The binder covers a mostly helical surface of a bacterial DUF4468 domain-containing protein. Along this surface, aliphatic and aromatic side chains alternate with small hydroxyl groups, and both acidic and basic residues lie among them. The binder is a helical minibinder of 65 residues.

Target sequence: MTIRFLSILGLGLLLFSCKETSETNAAETPEEPISQKISENDISKINYTDYVLDSKTEIAIEDWVKYQEIDAVVKNVKQGDLSYFHDNDRANIIRNFFIALKKAIPDTINTPAISSRILVLETKTWKLESFANLSTTTEEELNQTIKEFLVSFSNLNLQMNKKLEKDSQQIDKP

Starting design: DEEEKKKRKKYYEEMKEGAEEIKNKYGGDFEPAAEQLTKIADEVYKNPEISLEAMQEFVEIIKNW

Co-folded model of the target and the binder:
């Protein structure tokens, strides 16, 4: 019995060894859209205090579905995913989202201070939508706008935590 | 008080002027955002429980757009 495996193996190795390693030594890649310049690594360098919900607040707002949606958007942004802000229907999506978010604010956290934080978040969401889609946005402008968006959500979380902490402290009424 | 009402009206006018300046500076690219900023300014102003500090914050956001 003669096995003819050697000739096939030899040809396969020669073809595989002739790989084209002709790399383009472009000193600099062509300018890409600004949304492609932002990576998770760039965003991880943004210095701010990232407030998260405490357990009491998580329970108090567990039925506030729209909060879960914006929380997911924020998590995607932290990973460099700005797709929410690039949607072809984004103006309607953002507008309808904040109408629904504000309509369903749980009573336990429905205060002017928290309403103000929601309005700041809405404002910063529109700022990010604008700069993410403007062709002349600089990397510095986009990074700053992303920071402001992240901070606005962080401050909303902080204010909700503070409100429920105040509720847990007895405030005497004469 | 009357001084506080004057500051609120001043901040409200600055927010609306700032939204118009954004539209003029960036044109149609920012028109949807500028329209929503005007609505947010109206919402902030008509709620007297929103503090002067919060209104000033909105003015600064819009000015530093």
């Amino acid at each position: 019995m003669t096995i003819r495996f050697l000739s096939i193996l030899g040809l396969g190795l020669l073809l595989f060894s002739c790989k084209e390693t002709s790399e383009t030594n472009a000193a600099e890649t062509p300018e890409e859209p600004i949304s492609q310049k932002i990576s998770e690594n760039d965003i991880s360098k943004i210095n701010y205090t990232d407030y998260v919900l405490d357990s009491k607040t998580e329970i108090a707002i567990e039925d506030w579905v729209k909060y879960q949606e914006i929380d997911a958007v924020v998590k995607n942004v932290k990973q460099g995913d700005l797709s929410y802000f690039h949607d072809n229907d984004r103006a309607n999506i953002i507008r309808n989202f904040f109408i629904a978010l504000k309509k369903a604010i749980p009573d336990t956290i429905n205060t002017p201070a928290i309403s103000s934080r929601i309005l700041v978040l809405e404002t910063k969401t529109w700022k990010l939508e604008s700069f993410a889609n403007l062709s002349t946005t600089t990397e510095e402008e986009l990074n700053q706008t992303i920071k402001e968006f992240l901070v606005s959500f962080s401050n909303l979380n902080l204010q909700m935590n503070k409100k429920l902490e105040k509720d847990s402290q007895q405030i005497d009424k004469p | 008080d009357e001084e506080e009402k004057k500051k609120r009206k001043k901040y409200y006018e600055e927010m609306k002027e700032g939204a118009e300046e954004i539209k003029n500076k960036y044109g149609g690219d920012f028109e949807p955002a500028a329209e929503q900023l005007t609505k947010i300014a109206d919402e902030v102003y008509k709620n007297p429980e929103i503090s002067l500090e919060a209104m000033q914050e909105f003015v600064e956001i819009i000015k530093n757009w």

All structures here are modeled, so every effect on binding is a prediction rather than a measurement. Each variant introduces substitutions into the best design so far, initially the starting design, and is compared with it.

## Variant 1: A33→E

A33, in the binder's second helix, rests against target W126. Replacing it with glutamate is computed to be strongly unfavorable. E33 still reaches W126, but it also approaches target E129, and binder L37 loses its contact with target T123. Repulsion between the two carboxylates is a likely cause.

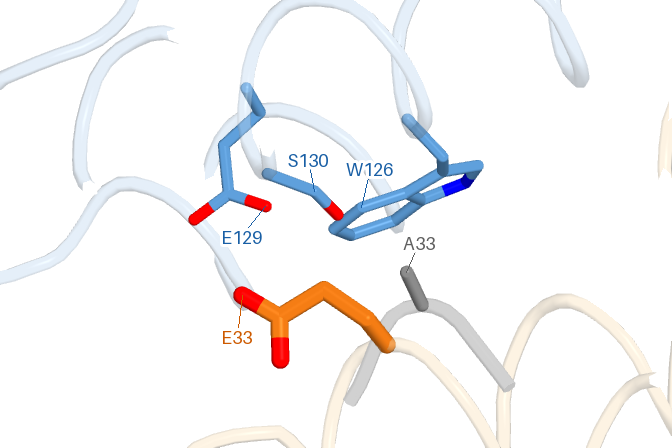
A33→E beside target W126, E129 and S130, with the old side chain in gray, the new one in orange and target residues in blue. Here and below, any dashes link polar atoms that lie close in one sampled model; the text counts only contacts that most of the models share.

## Variant 2: A33→E and Q36→M

The same glutamate is paired with methionine in place of binder Q36, which lies one turn along the helix against target R95 and W126. The pair is also computed to be strongly unfavorable. M36 keeps both contacts, while E33 again sits near target E129. A more hydrophobic neighbor apparently does not offset the meeting of like charges.

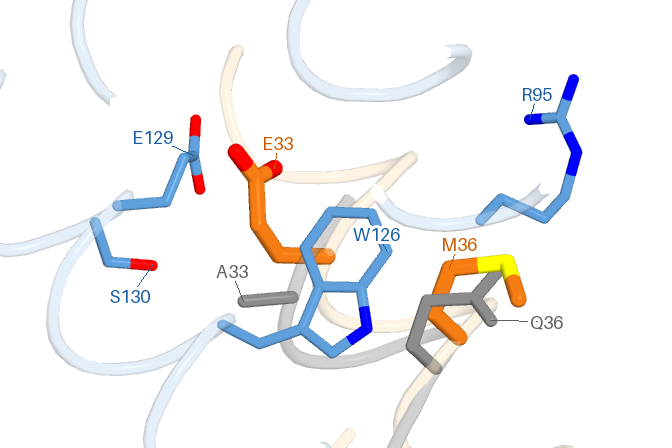
A33→E and Q36→M with target R95, W126, E129 and S130.

## Variant 3: F30→L

Early in the second helix, binder F30 touches target S130, F131 and L134. Leucine here is computed to be favorable, and it is carried forward.

L30 keeps the contacts with S130 and L134 but gives up F131. Elsewhere, binder P32 now meets target A91, and binder W65 meets target S130. The smaller hydrophobic side chain may let the surrounding surfaces settle closer together.

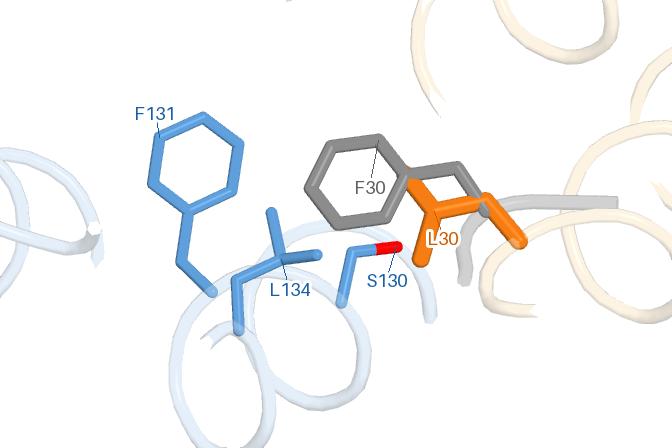
F30→L next to target S130, F131 and L134.

## Variant 4: E20→K

E20, in the binder's first helix, has no lasting contact with the target. Reversing its charge with lysine is computed to be roughly neutral, and E20 stays. K20 finds no steady partner either, which probably explains why the charge matters so little.

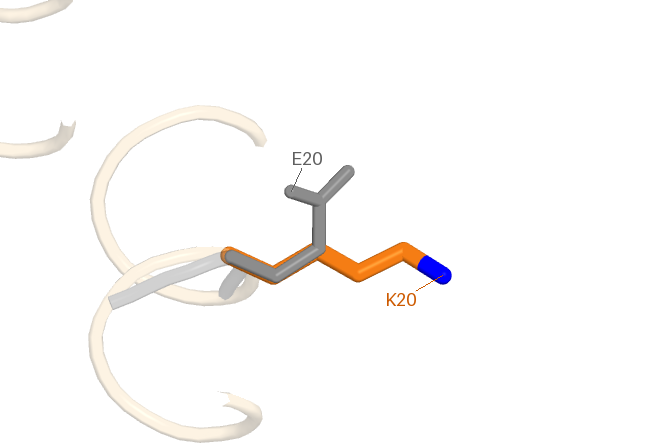
E20→K, with no target residue near enough to be drawn.

## Variant 5: W65→L

The binder ends in W65, a loop residue lying against target W126, K127, S130 and F131. Its replacement by leucine is computed to be highly unfavorable. The variant has no reliable placement on the target, so its contacts cannot be read. Leucine is hydrophobic, but it may lack the breadth to span what the indole ring covers.

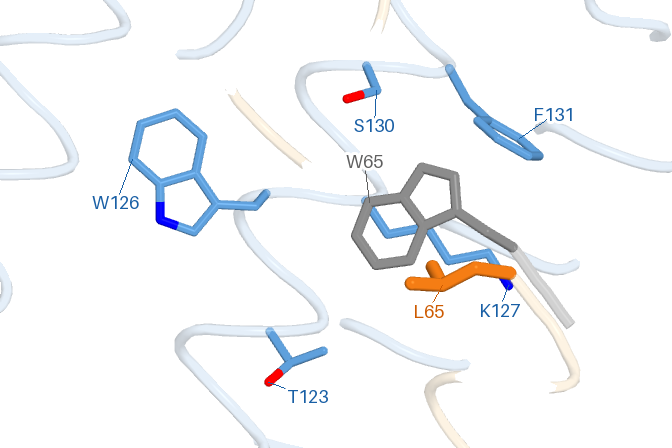
W65→L with target T123, W126, K127, S130 and F131.

## Variant 6: W65→M

Methionine, longer and more flexible than leucine, now replaces the same tryptophan beside target W126 and F131. This too is computed to be strongly unfavorable, and the binder's position is again uncertain. Flexibility seems a poor substitute for a broad, flat aromatic surface.

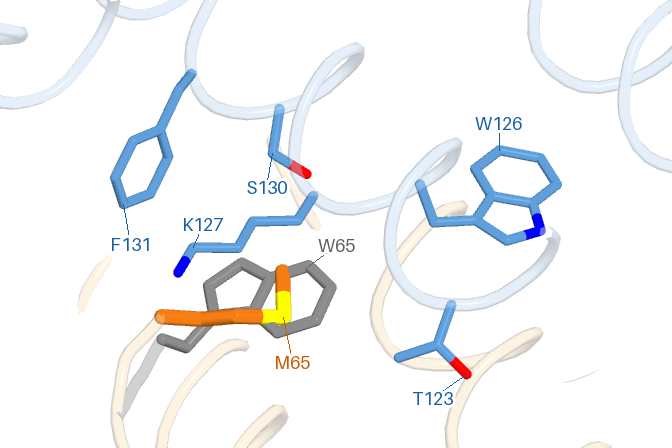
W65→M alongside target T123, W126, K127, S130 and F131.

## Variant 7: E49→L and E57→Q

Two binder glutamates lose their charge. E49, in the loop against target P112, becomes leucine, and E57, which forms a salt bridge from the third helix to target R117, becomes glutamine. Together they are computed to be strongly unfavorable.

L49 still rests on P112, whereas Q57 only grazes target R117 and V120. The lost salt bridge is the likelier cause, although the two substitutions are not tested separately.

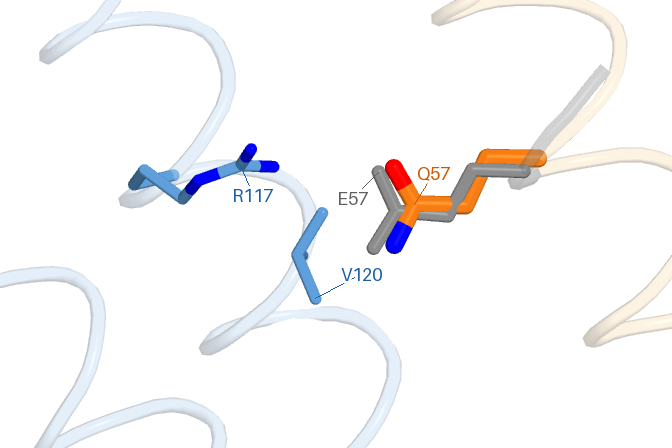
E57→Q near target R117 and V120.

## Variant 8: W65→Q

Glutamine puts a polar amide where binder W65 meets target W126, K127, S130 and F131. The effect is computed to be very unfavorable, and no dependable bound arrangement emerges. Since two nonpolar replacements and a polar one fare alike, the size and shape of the tryptophan ring probably matter more than hydrophobicity alone.

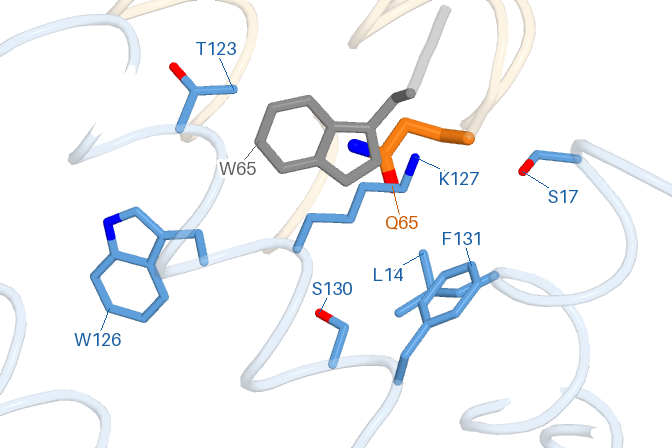
W65→Q with target residues including W126, K127, S130 and F131.

## Variant 9: I40→N

Binder I40 extends from the second helix to lie against target E122. Asparagine at this position is computed to be unfavorable.

N40 makes only glancing contact with target K102, L119, E122 and T123. Binder Q36 and E43 lose their packing against target R95 and K102, respectively, though binder Y26 gains target F131. Even a charged residue such as glutamate has a nonpolar stem, and isoleucine probably covers it better than a short amide can.

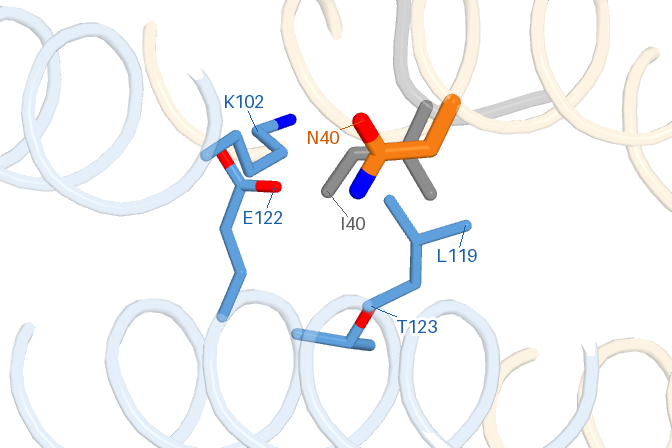
I40→N among target K102, L119, E122 and T123.

## Variant 10: L30→F and I61→L

Binder L30, touching target S130 and L134, reverts to phenylalanine. In the third helix, binder I61, touching target T123 and K124, becomes leucine. The combination is computed to be strongly unfavorable.

F30 regains target F131 as binder W65 loses S130, and L61 adds target V120 to its partners. The reversal undoes an earlier gain, and the size of the loss suggests a further cost from L61, which the contacts do not explain.

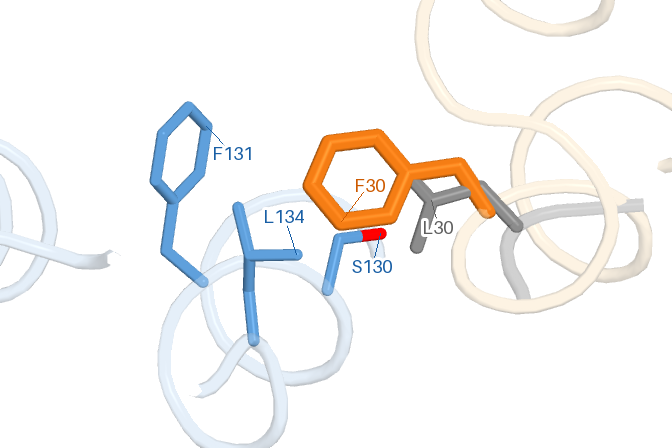
L30→F beside target S130, F131 and L134.

## Variant 11: E49→D

Aspartate shortens binder E49, the loop residue against target P112, by one carbon while preserving its charge. This is computed to make essentially no difference, so E49 is retained. D49 still touches P112, although binder P32 loses target A91. The loop contact appears to tolerate either length of acidic side chain.

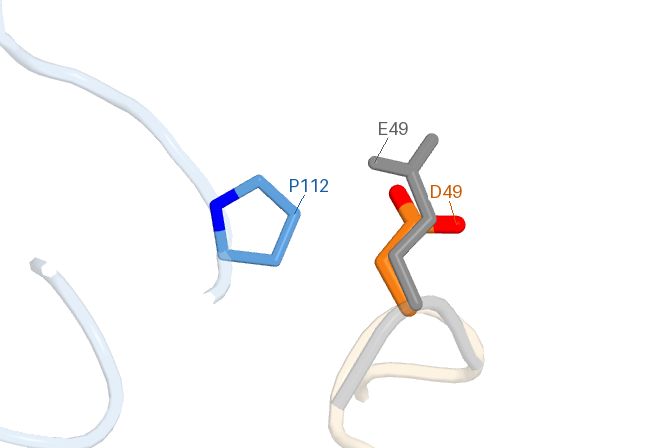
E49→D next to target P112.

## Variant 12: Q36→W and L37→Q

In the binder's second helix, Q36 contacts target R95 and W126, and L37 contacts target T123. Changing them to tryptophan and glutamine, respectively, is computed to be highly unfavorable.

W36 leaves R95, lies across target L119, E122, T123 and W126, and hydrogen bonds to T123, which Q37 scarcely reaches. Binder I40 shifts from E122 to L119, and binder E43 loses its packing against target K102 and L119. The bulky ring may disturb its neighbors, or the polar Q37 may be a poor replacement for leucine. Either could outweigh the new contacts.

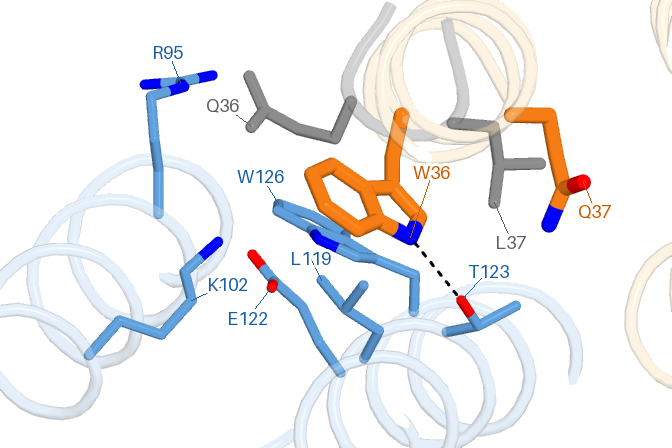
Q36→W and L37→Q with target R95, K102, L119, E122, T123 and W126.

## Variant 13: E43→N

Farther along the second helix, binder E43 forms a salt bridge with target K102, touches target L119 and lies near the like charge of target E122. Substituting asparagine is computed to be strongly unfavorable. The shorter, neutral N43 merely brushes K102. The salt bridge and packing together seem to be worth more than any relief from repulsion by E122.

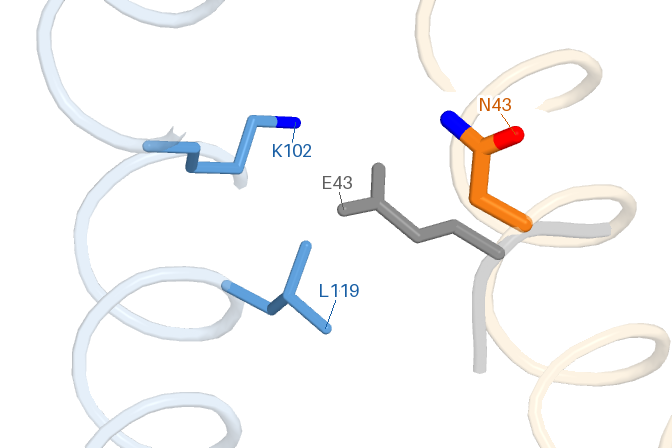
E43→N near target K102 and L119.

## Variant 14: F58→S and N64→A

Two side chains in the binder's third helix shrink. F58, resting on target L119 and V120, becomes serine, and N64, joined to target K127 by a backbone hydrogen bond, becomes alanine. The pair is computed to be favorable, and both join L30 in the best design so far.

S58 keeps L119 and hydrogen bonds to target T123, while A64 has little contact with K127. Binder V44 and I50 now meet target L119 and S115, respectively, and binder S51 gains a backbone hydrogen bond to target S116. In exchange, binder P32, A33 and E43 lose packing against target A91, W126 and K102. Removing the phenyl ring may let the binder's loop draw closer, but neither substitution can be credited alone.

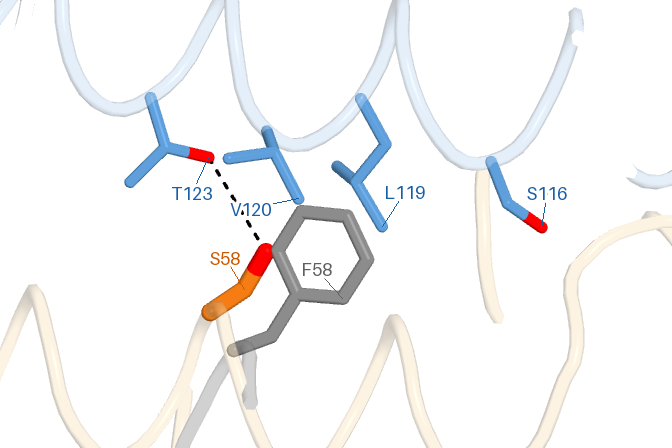
F58→S with target S116, L119, V120 and T123.

## Variant 15: L30→H and I62→T

Histidine replaces binder L30, which lies against target S130 and L134, and threonine replaces binder I62, which just reaches target T123 from the third helix. This variant is computed to be strongly unfavorable. Neither new residue holds a steady contact with the target. Losing the nonpolar contact at position 30 is a plausible cause, though T62 may contribute.

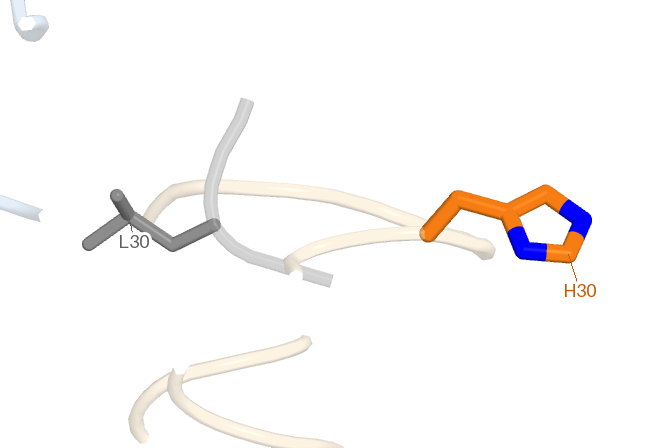
L30→H, with the old binder laid onto the new pose and no target residue close enough to be drawn.

## Variant 16: D29→P and S58→D

Binder D29, in light contact with target L134 from the second helix, becomes proline. Binder S58, which touches target L119 and hydrogen bonds to target T123, becomes aspartate. The result is computed to be very unfavorable, and the binder cannot be placed with confidence. Burying a charge beside L119 could be costly, and proline could disturb the helix, but these effects cannot be separated.

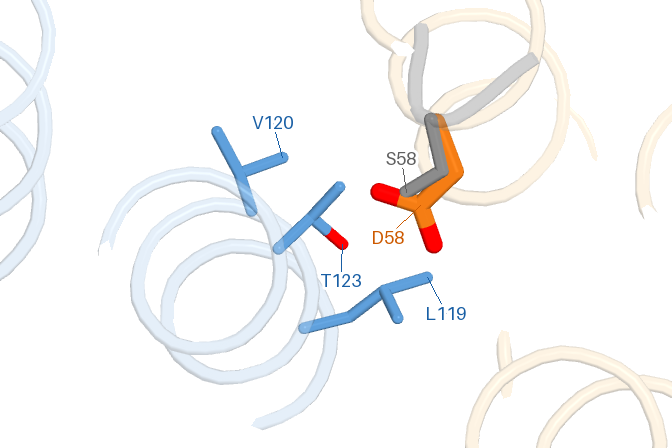
S58→D near target L119, V120 and T123, with the variant laid onto the earlier design's pose.

## Variant 17: E57→H

Binder E57 pairs with target R117 and also lies against target V120. Histidine in its place is computed to be strongly unfavorable. H57 keeps the V120 contact but forms no salt bridge. This single substitution points more directly than variant 7 to the value of a negative charge opposite R117.

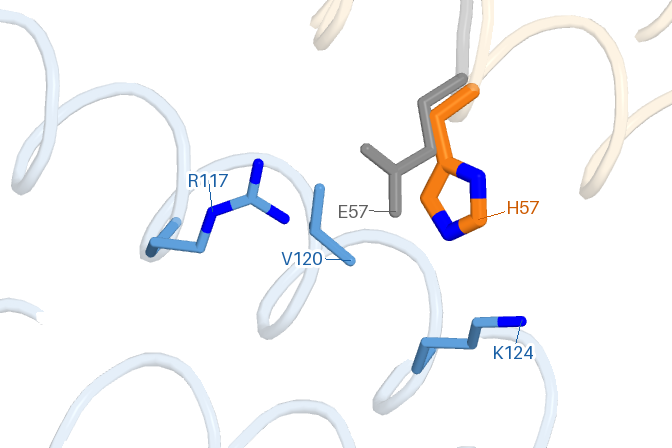
E57→H beside target R117, V120 and K124.

## Variant 18: E57→K and S58→H

Lysine replaces binder E57, the partner of target R117, and histidine replaces binder S58 beside target L119 and T123. Together they are computed to be highly unfavorable, leaving the bound geometry unresolved. K57 would presumably repel R117, and H58 might not preserve the hydrogen bond that serine makes. The share of each is unknown.

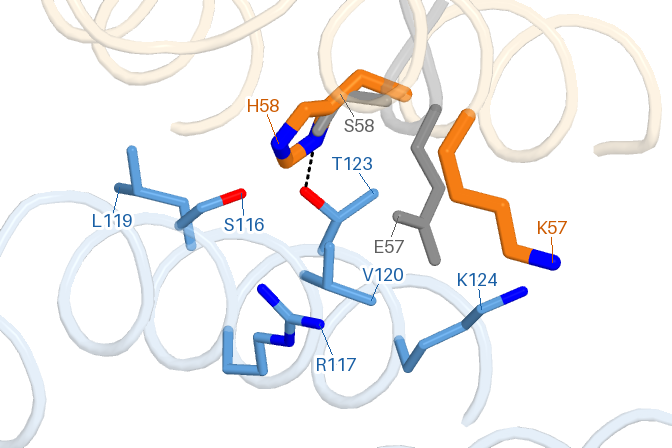
E57→K and S58→H with target S116, R117, L119, V120, T123 and K124.

## Variant 19: Q36→E and D42→E

Two residues in the binder's second helix become glutamate: Q36, against target R95 and W126, and D42, which has no persistent target contact. The pair is computed to be about neutral and is not carried forward. E36 keeps both contacts and adds a salt bridge to R95, while E42 remains without a partner. The cost of stripping water from the charged groups may cancel their attraction.

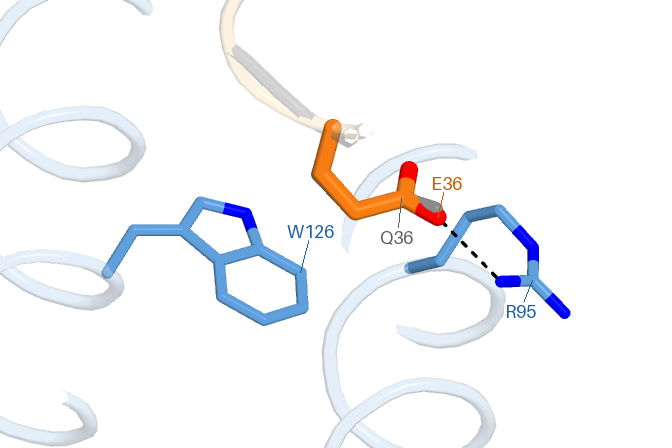
Q36→E next to target R95 and W126.

## What the target wants from a binder

The best design overall is variant 14, which carries F30→L, F58→S and N64→A. It is computed to be far more favorable than the starting design, and its interface is predicted with confidence.

Final design: DEEEKKKRKKYYEEMKEGAEEIKNKYGGDLEPAAEQLTKIADEVYKNPEISLEAMQESVEIIKAW

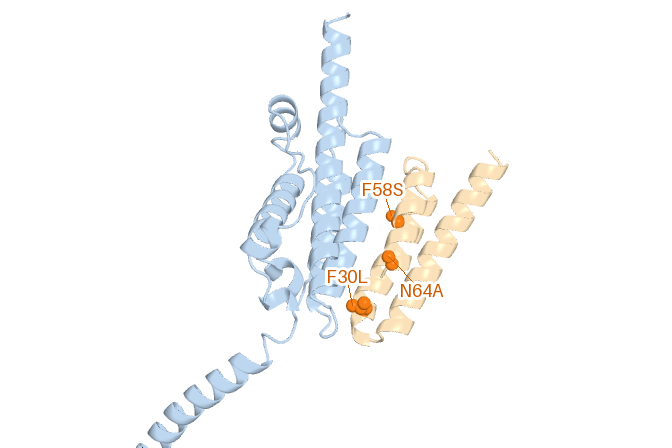
The whole final complex, with the target in pale blue, the binder in pale orange and the side chains that differ from the start as orange spheres.

The predictions favor tryptophan at binder position 65, spread across target W126, K127, S130 and F131. Leucine, methionine and glutamine are all poor substitutes. They also favor glutamates at binder positions 43 and 57, opposite target K102 and R117. Salt bridges are not all equally useful, however, since the variant that adds one to target R95 shows no predicted gain.

Around these anchors, the preferred binder side chains are modest in size: leucine at 30 against target S130 and L134, isoleucine at 40 against target E122, and probably isoleucine at 61. Serine at 58, hydrogen bonded to target T123, is favored in combination with alanine at 64. Binder position 20 accepts either charge, and position 49 accepts either acid.

The predictions argue against an acid at binder position 33 near target E129, a short amide at 40 or 43, and the loss of negative charge at 57. Several variants gain contacts without improving, so the modeled surface appears to reward matched shape and charge more than added bulk.